Interviewer: The target is a DUF5615 domain-containing protein from Actinomycetes, possibly just one domain of it.

Target sequence: MRFLCDQNVDTDVAATLRELGHEAWTAAEAGLSDVVDDELTVYAYNRKAALITHDVEFSRRRSRAVVGQHIWLRCTELEAAELLRTHIDEVVSLLEHGRDVWMKVSKDGLTLSRRWV

Starting binder: GIREFLELLEELIEVARQGRVEEQAEVLEEMRDFLWDLSDQDVDKEFFYLAYRTLFGLAEAFQAAEGGNSEKFLRVVEKYYREARAYLRRLENQ

Folding the sequences together gives this model.
């Protein structure tokens, strides 16, 4: 799978995903450190990458009409890599079966949306 | 490309004028497939951004209408159509 971490996601997340055999990189590595959420989303979509973020407002906006793959990590930045490692098999399974998937990942589990018209 | 995108928007305008809610959803699905296929192509970044933003905005507007206000939805479709036409005019003037 392909994963793009936004500007506020700990670099250990991308490193963990690479260790698990996935393609993963950060907004900084793509030269997109200072771009707005919409530009980052479009970039990720064009690369068929799931966008990983901690941002509450961005994630809620993206859940209204799901276009592309979005992962809201609802945890602290330091907890992010271990939380994702704990849930990665289920996350990957959901992404493999949907072009347009929104999910919230927390200590309490996963919430999924495919909300569309 | 841009001309196919405009054709989809013109179709959406037509079905929205007629109040055909199920057909509006079908056109939006065709637009989602168009955007997916566009991501496999080497296209202008501005056009790709326009197409993505248009689809997302239309999906939100369609859901907000919940099948009850095709006139409001139509106004949103016409707005995005004008934006896509403006993009085409800029290309033609280069």
């Amino acid at each position: 799978m392909r994963f793009l971490c936004d500007q506020n996601v700990d670099t250990d997340v991308a490193a963990t995903l690479r260790e698990l055999g996935h393609e993963a990189w950060t907004a900084a590595e793509a030269g997109l450190s200072d771009v707005v959420d919409d530009e980052l989303t479009v970039y990720a979509y064009n690369r068929k990458a799931a966008l990983i973020t901690h941002d509450v407002e961005f994630s809620r906006r993206r859940s209204r009409a799901v276009v592309g793959q979005h992962i809201w990590l609802r945890c602290t930045e330091l907890e992010a890599a271990e939380l994702l490692r704990t849930h990665i098999d289920e996350v990957v399974s959901l992404l493999e079966h949907g072009r347009d998937v929104w999910m919230k990942v927390s200590k309490d589990g996963l919430t999924l949306s495919r909300r569309w018209v | 490309g841009i001309r196919e995108f405009l054709e989809l928007l013109e179709e959406l305008i037509e079905v929205a004028r007629q109040g055909r809610v199920e057909e509006q959803a079908e056109v939006l699905e065709e637009m989602r497939d168009f955007l997916w296929d566009l991501s496999d192509q080497d296209v202008d970044k501005e056009f790709f951004y326009l197409a993505y933003r248009t689809l997302f905005g239309l999906a939100e507007a369609f859901q907000a209408a919940e099948g009850g206000n095709s006139e409001k939805f139509l106004r949103v479709v016409e707005k995005y159509y004008r934006e896509a036409r403006a993009y085409l005019r800029r290309l033609e003037n280069q």

Designer: All structures and outcomes here are model predictions, not laboratory measurements.

Interviewer: The first mutant is L35H/E60D. Binder L35 rests on target Y45, while E60 grazes target R61 and R64. Is it predicted to at least match the starting design?

Designer: No, it falls far short, with no reliable pose. Polar histidine may suit the Y45 ring less well than leucine does, but the two swaps can't be separated.

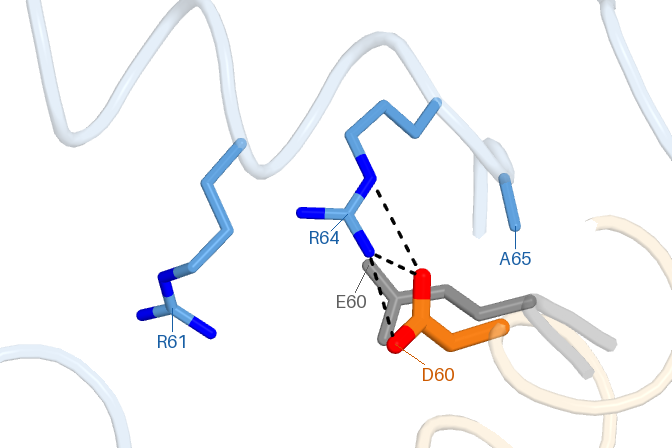
E60D near target R61, R64 and A65, with the old side chain gray, the new one orange and target residues blue. Only one of the repeated predictions is pictured each time, with dashes for its possible hydrogen bonds; some don't hold up in repeat predictions, and the text doesn't count them.

Interviewer: Binder G57 has no lasting contact with the target. Does G57N enhance predicted binding?

Designer: No, it's essentially unaltered. The asparagine hydrogen-bonds to target R61, but an exposed bond may gain little over bonding to water. G57 stays.

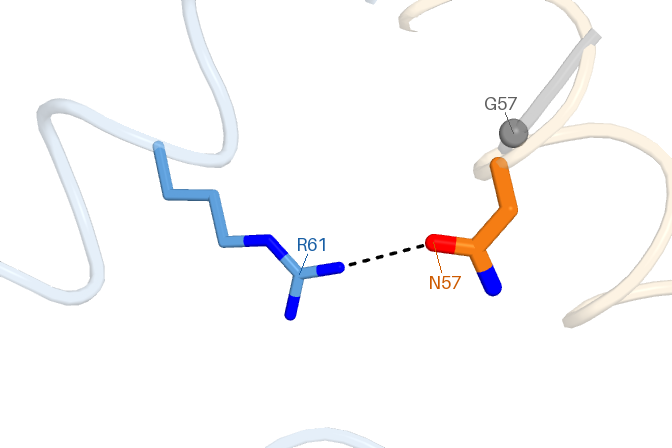
G57N beside target R61.

Interviewer: In S39I/Y52L, binder S39 lies against target Y45. Binder Y52 touches target T41, V42, Y45 and V67, and hydrogen-bonds to the V67 backbone. Do the swaps make a better binder in the model?

Designer: No, a far worse one, with no dependable placement. Leucine lacks tyrosine's reach and hydroxyl, and isoleucine may crowd the serine's spot. Either could be responsible.

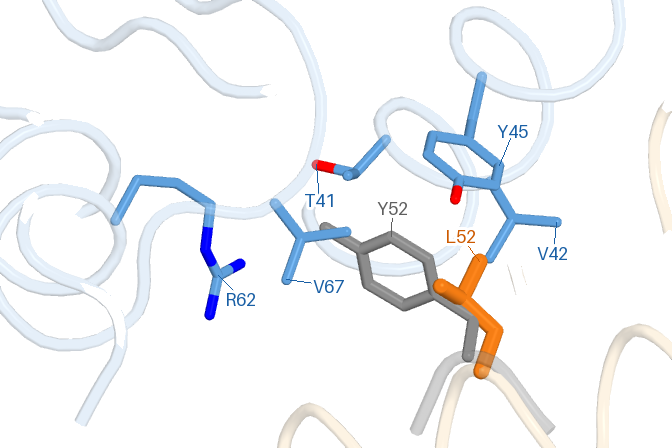
Y52L among target T41, V42, Y45, R62 and V67.

Interviewer: S39I/F48M pairs that serine swap with a change at binder F48, which covers target V42, Y45 and N46. Is it expected to hold level with the start?

Designer: No, it falls far below, again without a trustworthy pose. The shared S39I is a suspect, though it never appears alone.

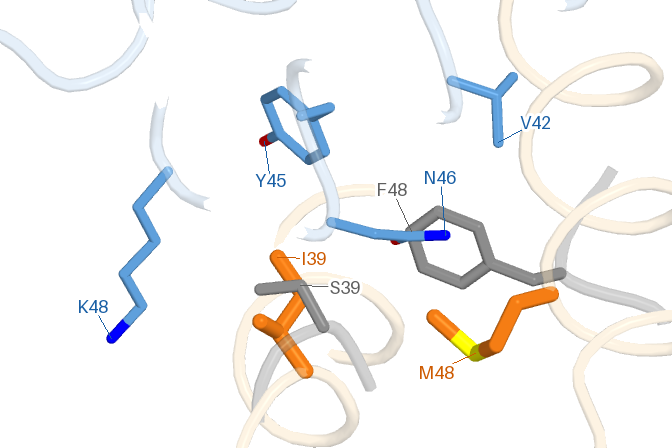
S39I/F48M with target V42, Y45, N46 and K48.

Interviewer: Binder D40 forms a salt bridge with target K48. Is computed binding enhanced by D40N?

Designer: Yes, enhanced. N40 hydrogen-bonds to that lysine, and the backbone of binder S39 gains a bond to it too. A neutral amide may let the lysine settle against the end of the binder's second helix. This becomes the working design.

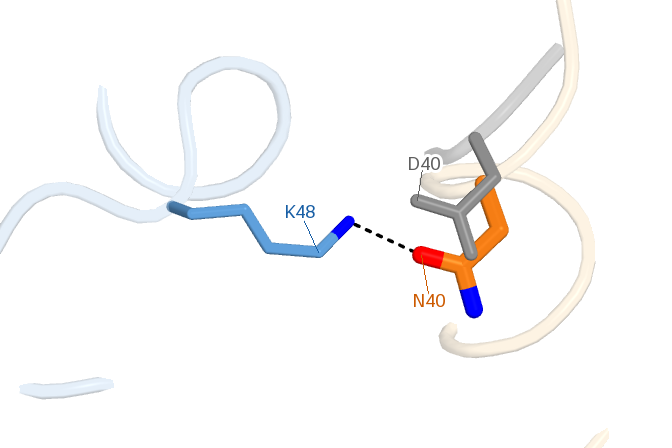
D40N next to target K48.

Interviewer: Now Y49L/E60Y. In the working design, binder Y49 touches target E39 and V42, while E60 makes salt bridges with target R61 and R64. Is this a better binder by prediction?

Designer: Yes, it is, and both swaps carry forward. L49 adds contact with target D38, and Y60 lies along target R64 and hydrogen-bonds to it. Binder Y52 shifts toward D38, giving up target Y45 and its hydrogen bonds to R62 and the V67 backbone. Binder R53 gains a salt bridge with D38. The third helix may sit better, though neither swap can claim that alone.

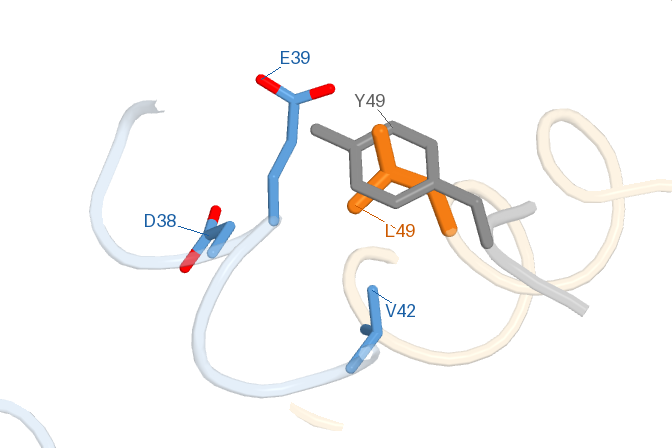
Y49L alongside target D38, E39 and V42.

Interviewer: F48N/Y60L replaces the binder ring on target V42, Y45 and N46, and the new tyrosine on target R64. Does its prediction reach the working design's level?

Designer: Yes, and surpasses it. N48 touches only V42, L60 still leans on R64, and binder S39 now reaches target N46. Less bulk may let the surfaces fit more closely, but the credit belongs to the pair. Both join the working design.

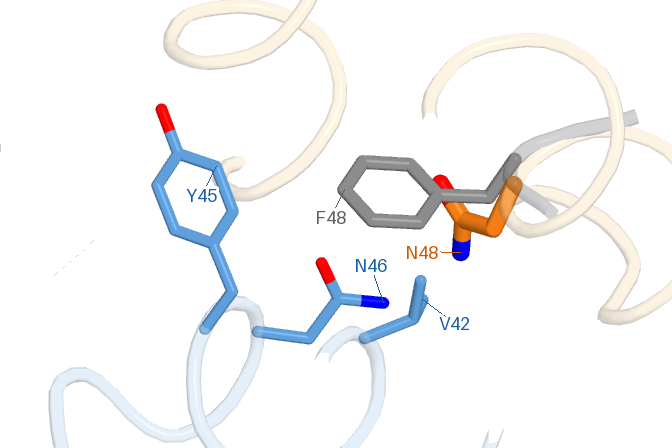
F48N facing target V42, Y45 and N46.

Interviewer: Binder A59 sits against target W116. Does A59I strengthen modelled binding?

Designer: No, it's greatly diminished. Isoleucine keeps W116 and adds target A65 and V117, while binder Q63 gains a bond to the W116 backbone. Despite those additions, the branched side chain probably wedges into a space that suits alanine. A59 stays.

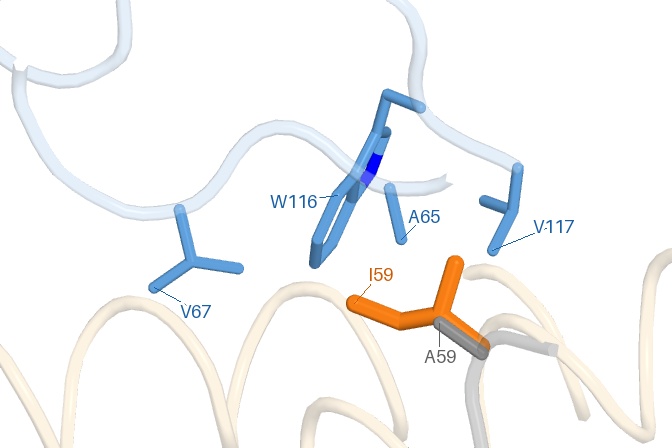
A59I amid target A65, V67, W116 and V117.

Interviewer: Consider E29V/F62E. Binder E29 hydrogen-bonds to target W116, and F62 rests on target V117. Does the model call this a better binder?

Designer: No, a much worse one. V29 touches W116 but can't hydrogen-bond through its side chain, and E62 trades V117 for a salt bridge with target R115. Binder L28 also leaves V117, and binder R32 and S39 lose bonds to the target's V66 backbone and K48. The new charge pair apparently can't repay those losses.

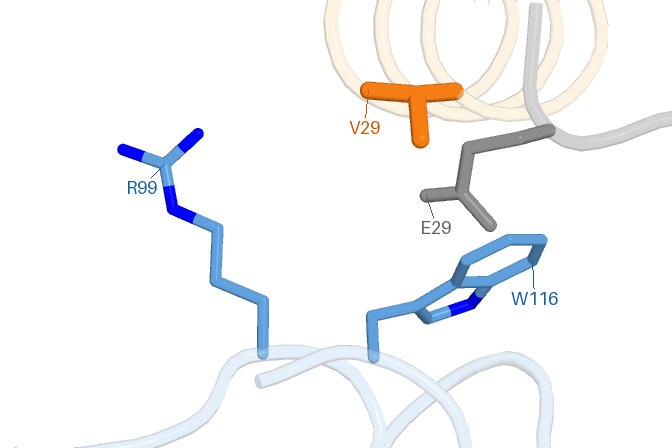
E29V near target R99 and W116.

Interviewer: L35R/L55W changes the binder leucine on target Y45 and the one on target V67 and W116. Is it predicted to be at least as good?

Designer: No, it misses by a wide margin, and no convincing pose emerges. A charge at 35 or a bulky ring at 55 could each disrupt close nonpolar packing. Both leucines stay.

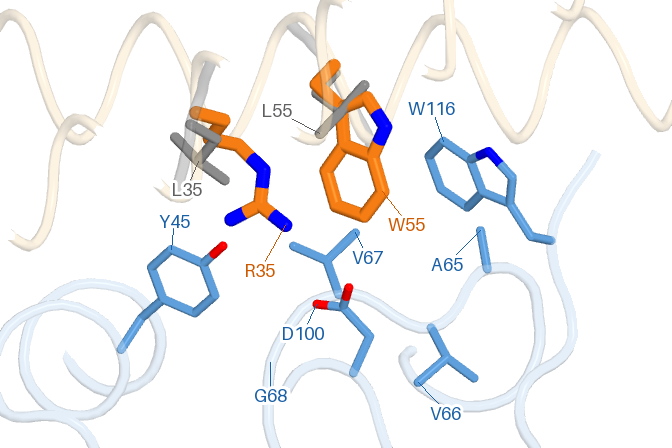
L35R/L55W laid onto the earlier design's pose, with target Y45, A65, V66, V67, G68, D100 and W116.

Interviewer: What about L55R alone, at that same contact with target V67 and W116? Is expected binding enhanced?

Designer: No, it's sharply diminished. Arginine only brushes target V67 and V117. Binder E29, R32 and S39 lose hydrogen bonds to target W116, V66 and K48, respectively. This hydrophobic patch probably can't accommodate a long, charged side chain.

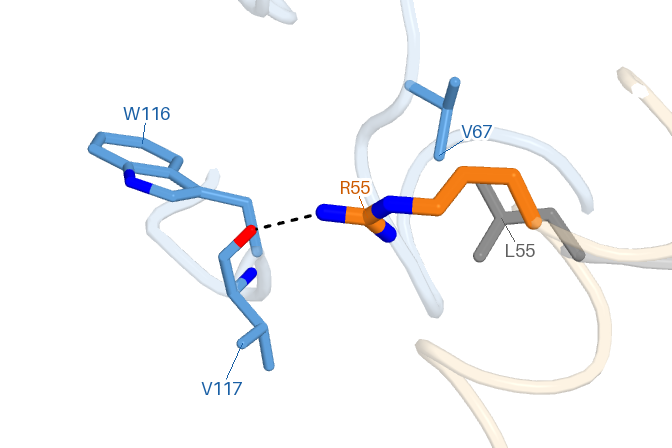
L55R with target V67, W116 and V117.

Interviewer: L8K/L50V alters binder leucines in the first and third helices, neither in steady contact with the target. Does that make a better binder computationally?

Designer: No, a far worse one. The new residues don't engage the target either, yet binder L55 loses target V67 and binder F56 loses target R62, while Q63 gains a bond to the target's W116 backbone. The contacts don't really explain so large a drop; the binder's own helix packing may be disturbed.

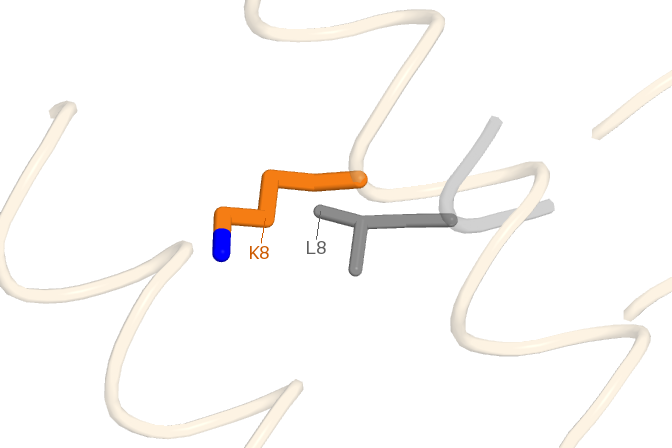
L8K, with no target residue close enough to be drawn.

Interviewer: Binder N48 touches target V42. Does N48V clear the bar set by the working design in the predictions?

Designer: No, it falls short. Valine still touches V42, but binder S39 loses its backbone bond to target K48, and binder L55 slips off target V67. Branching next to the backbone may fit this helical position poorly. N48 stays.

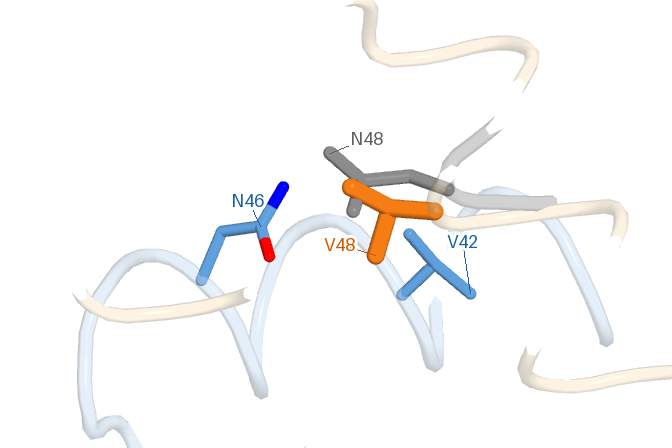
N48V near target V42 and N46.

Interviewer: In Y52M/L60P, the binder tyrosine spans target D38, T41, V42 and V67, and the leucine lies on target R64. Is predicted binding enhanced?

Designer: No, it's heavily diminished. M52 touches target V42, Y45 and V67, while P60 hardly reaches R64 and A65. Binder F56 moves from target R61 and A65 to T41 and V67, and binder L55 loses V67. Proline probably distorts the helix, though losing the tyrosine ring may matter too.

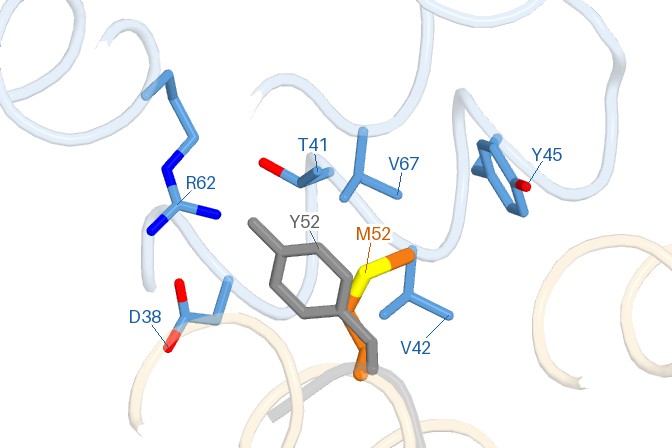
Y52M with target D38, T41, V42, Y45, R62 and V67.

Interviewer: E29P/L55V changes the binder glutamate bonded to target W116 and the leucine on target V67 and W116. Is the modelled binder better?

Designer: No, it's far worse. P29 only skims W116, and the shorter V55 keeps W116 but misses V67. New hydrogen bonds, from binder N48 to target N46 and binder Q63 to target R115, don't rescue it. Helix strain and lost packing are both plausible causes.

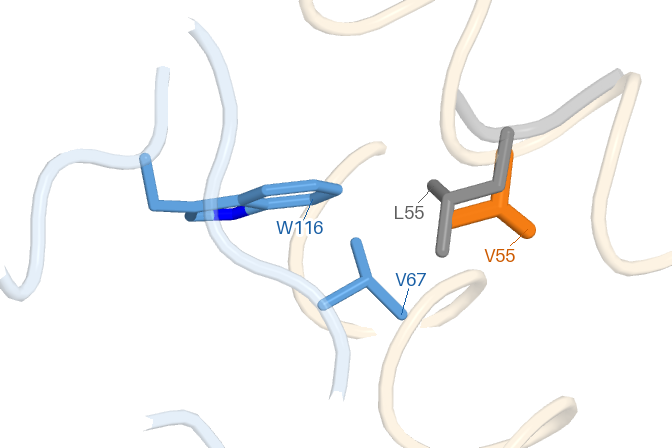
L55V beside target V67 and W116.

Interviewer: Binder K45 makes a salt bridge with target E39. Is K45E expected to keep up with the working design?

Designer: Yes, it about matches it. The glutamate has no stable target contact, and binder N48 loses target V42, so the bridge seems to contribute little. With no gain, K45 stays.

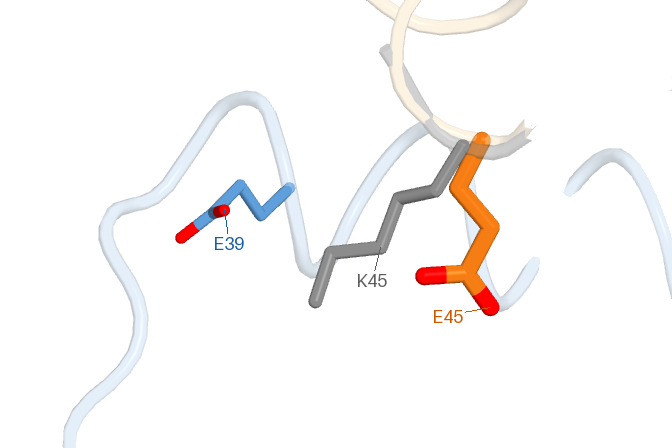
K45E near target E39.

Interviewer: N48L/A59I changes the binder's asparagine on target V42 and its alanine on target W116. Does it enhance computed binding?

Designer: No, it's greatly diminished. L48 adds target N46 and I59 adds target A65, but binder L28 moves from target V117 to W116, and binder S39 loses its backbone bond to target K48. A59I alone is similarly damaging, so this says little about leucine at 48.

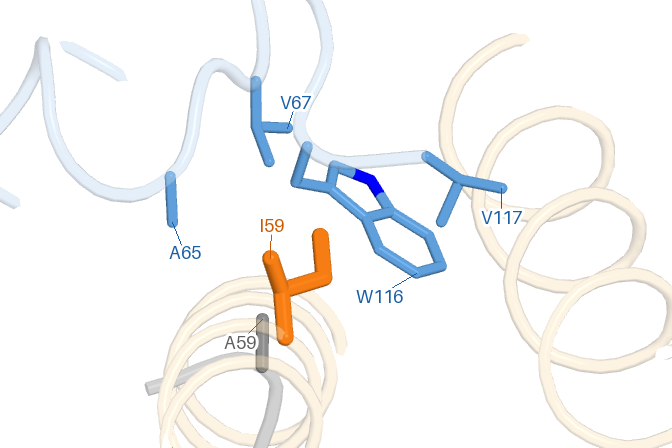
A59I with target A65, V67, W116 and V117.

Interviewer: Binder D33 forms a salt bridge with target R99. Does D33E make a better binder in the model?

Designer: No, it's about the same, so D33 stays. Glutamate keeps the bridge, suggesting either length will serve. Binder R32 moves away from the like charge of target R99 but loses packing on target D100, and binder L55 loses target V67.

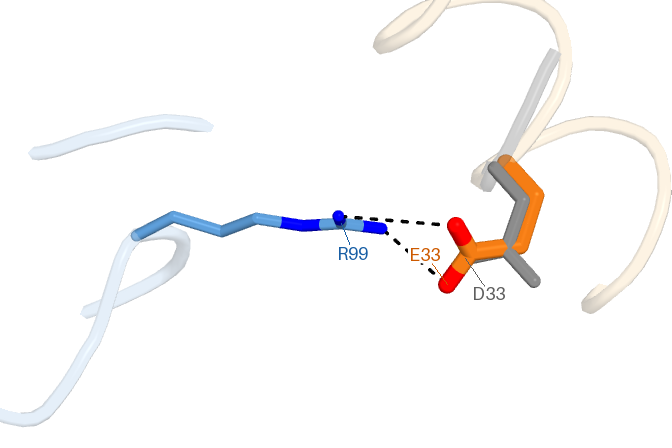
D33E beside target R99.

Interviewer: Which design comes out best overall?

Designer: The one carrying D40N/F48N/Y49L/E60L. It is predicted to be far better than the start, with a confidently modelled interface.

Final binder: GIREFLELLEELIEVARQGRVEEQAEVLEEMRDFLWDLSNQDVDKEFNLLAYRTLFGLALAFQAAEGGNSEKFLRVVEKYYREARAYLRRLENQ

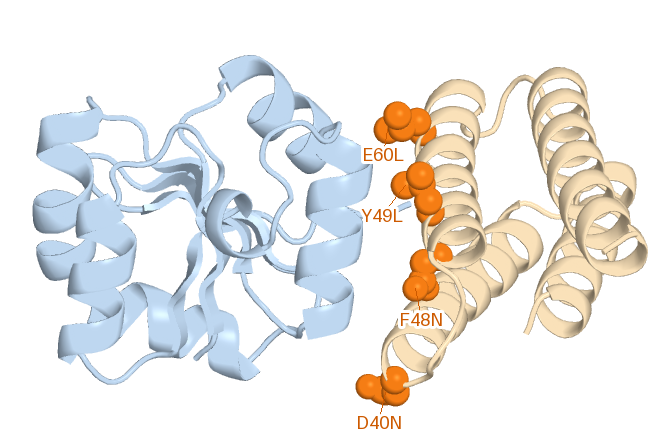
The whole final complex, with the target pale blue, the binder pale orange and side chains that differ from the start as orange spheres.

Interviewer: What does this target want from a binder?

Designer: The predictions favor a snug nonpolar fit around target V67, W116 and V117, supplied by leucine at binder 55 and small alanine at 59, flanked by L28 and F62. They also favor keeping binder L35 on target Y45 and Y52 across target T41, V42 and V67, although the evidence for L35, Y52 and F62 comes from paired swaps. Binder W36 on target Y45 and F56 on target R61 and A65 add aromatic packing, but neither is varied.

Around that core, the model prefers neutral asparagine at binder 40 facing target K48, and asparagine over valine at 48. Leucines at 49 and 60 do well in combination with other swaps. Binder E29 bonds to target W116, and binder R32, D33 and R53 pair with target D100, R99 and D38. Either acid serves at 33, while the charge at binder 45 and an extra hydrogen bond at 57 matter little.

The predictions argue against charge at binder 55 and branched bulk at 59. Less certainly, they disfavor isoleucine at 39, prolines in the contacting helices and changes to leucines that may support the fold. Fit appears to matter more here than added contacts or salt bridges.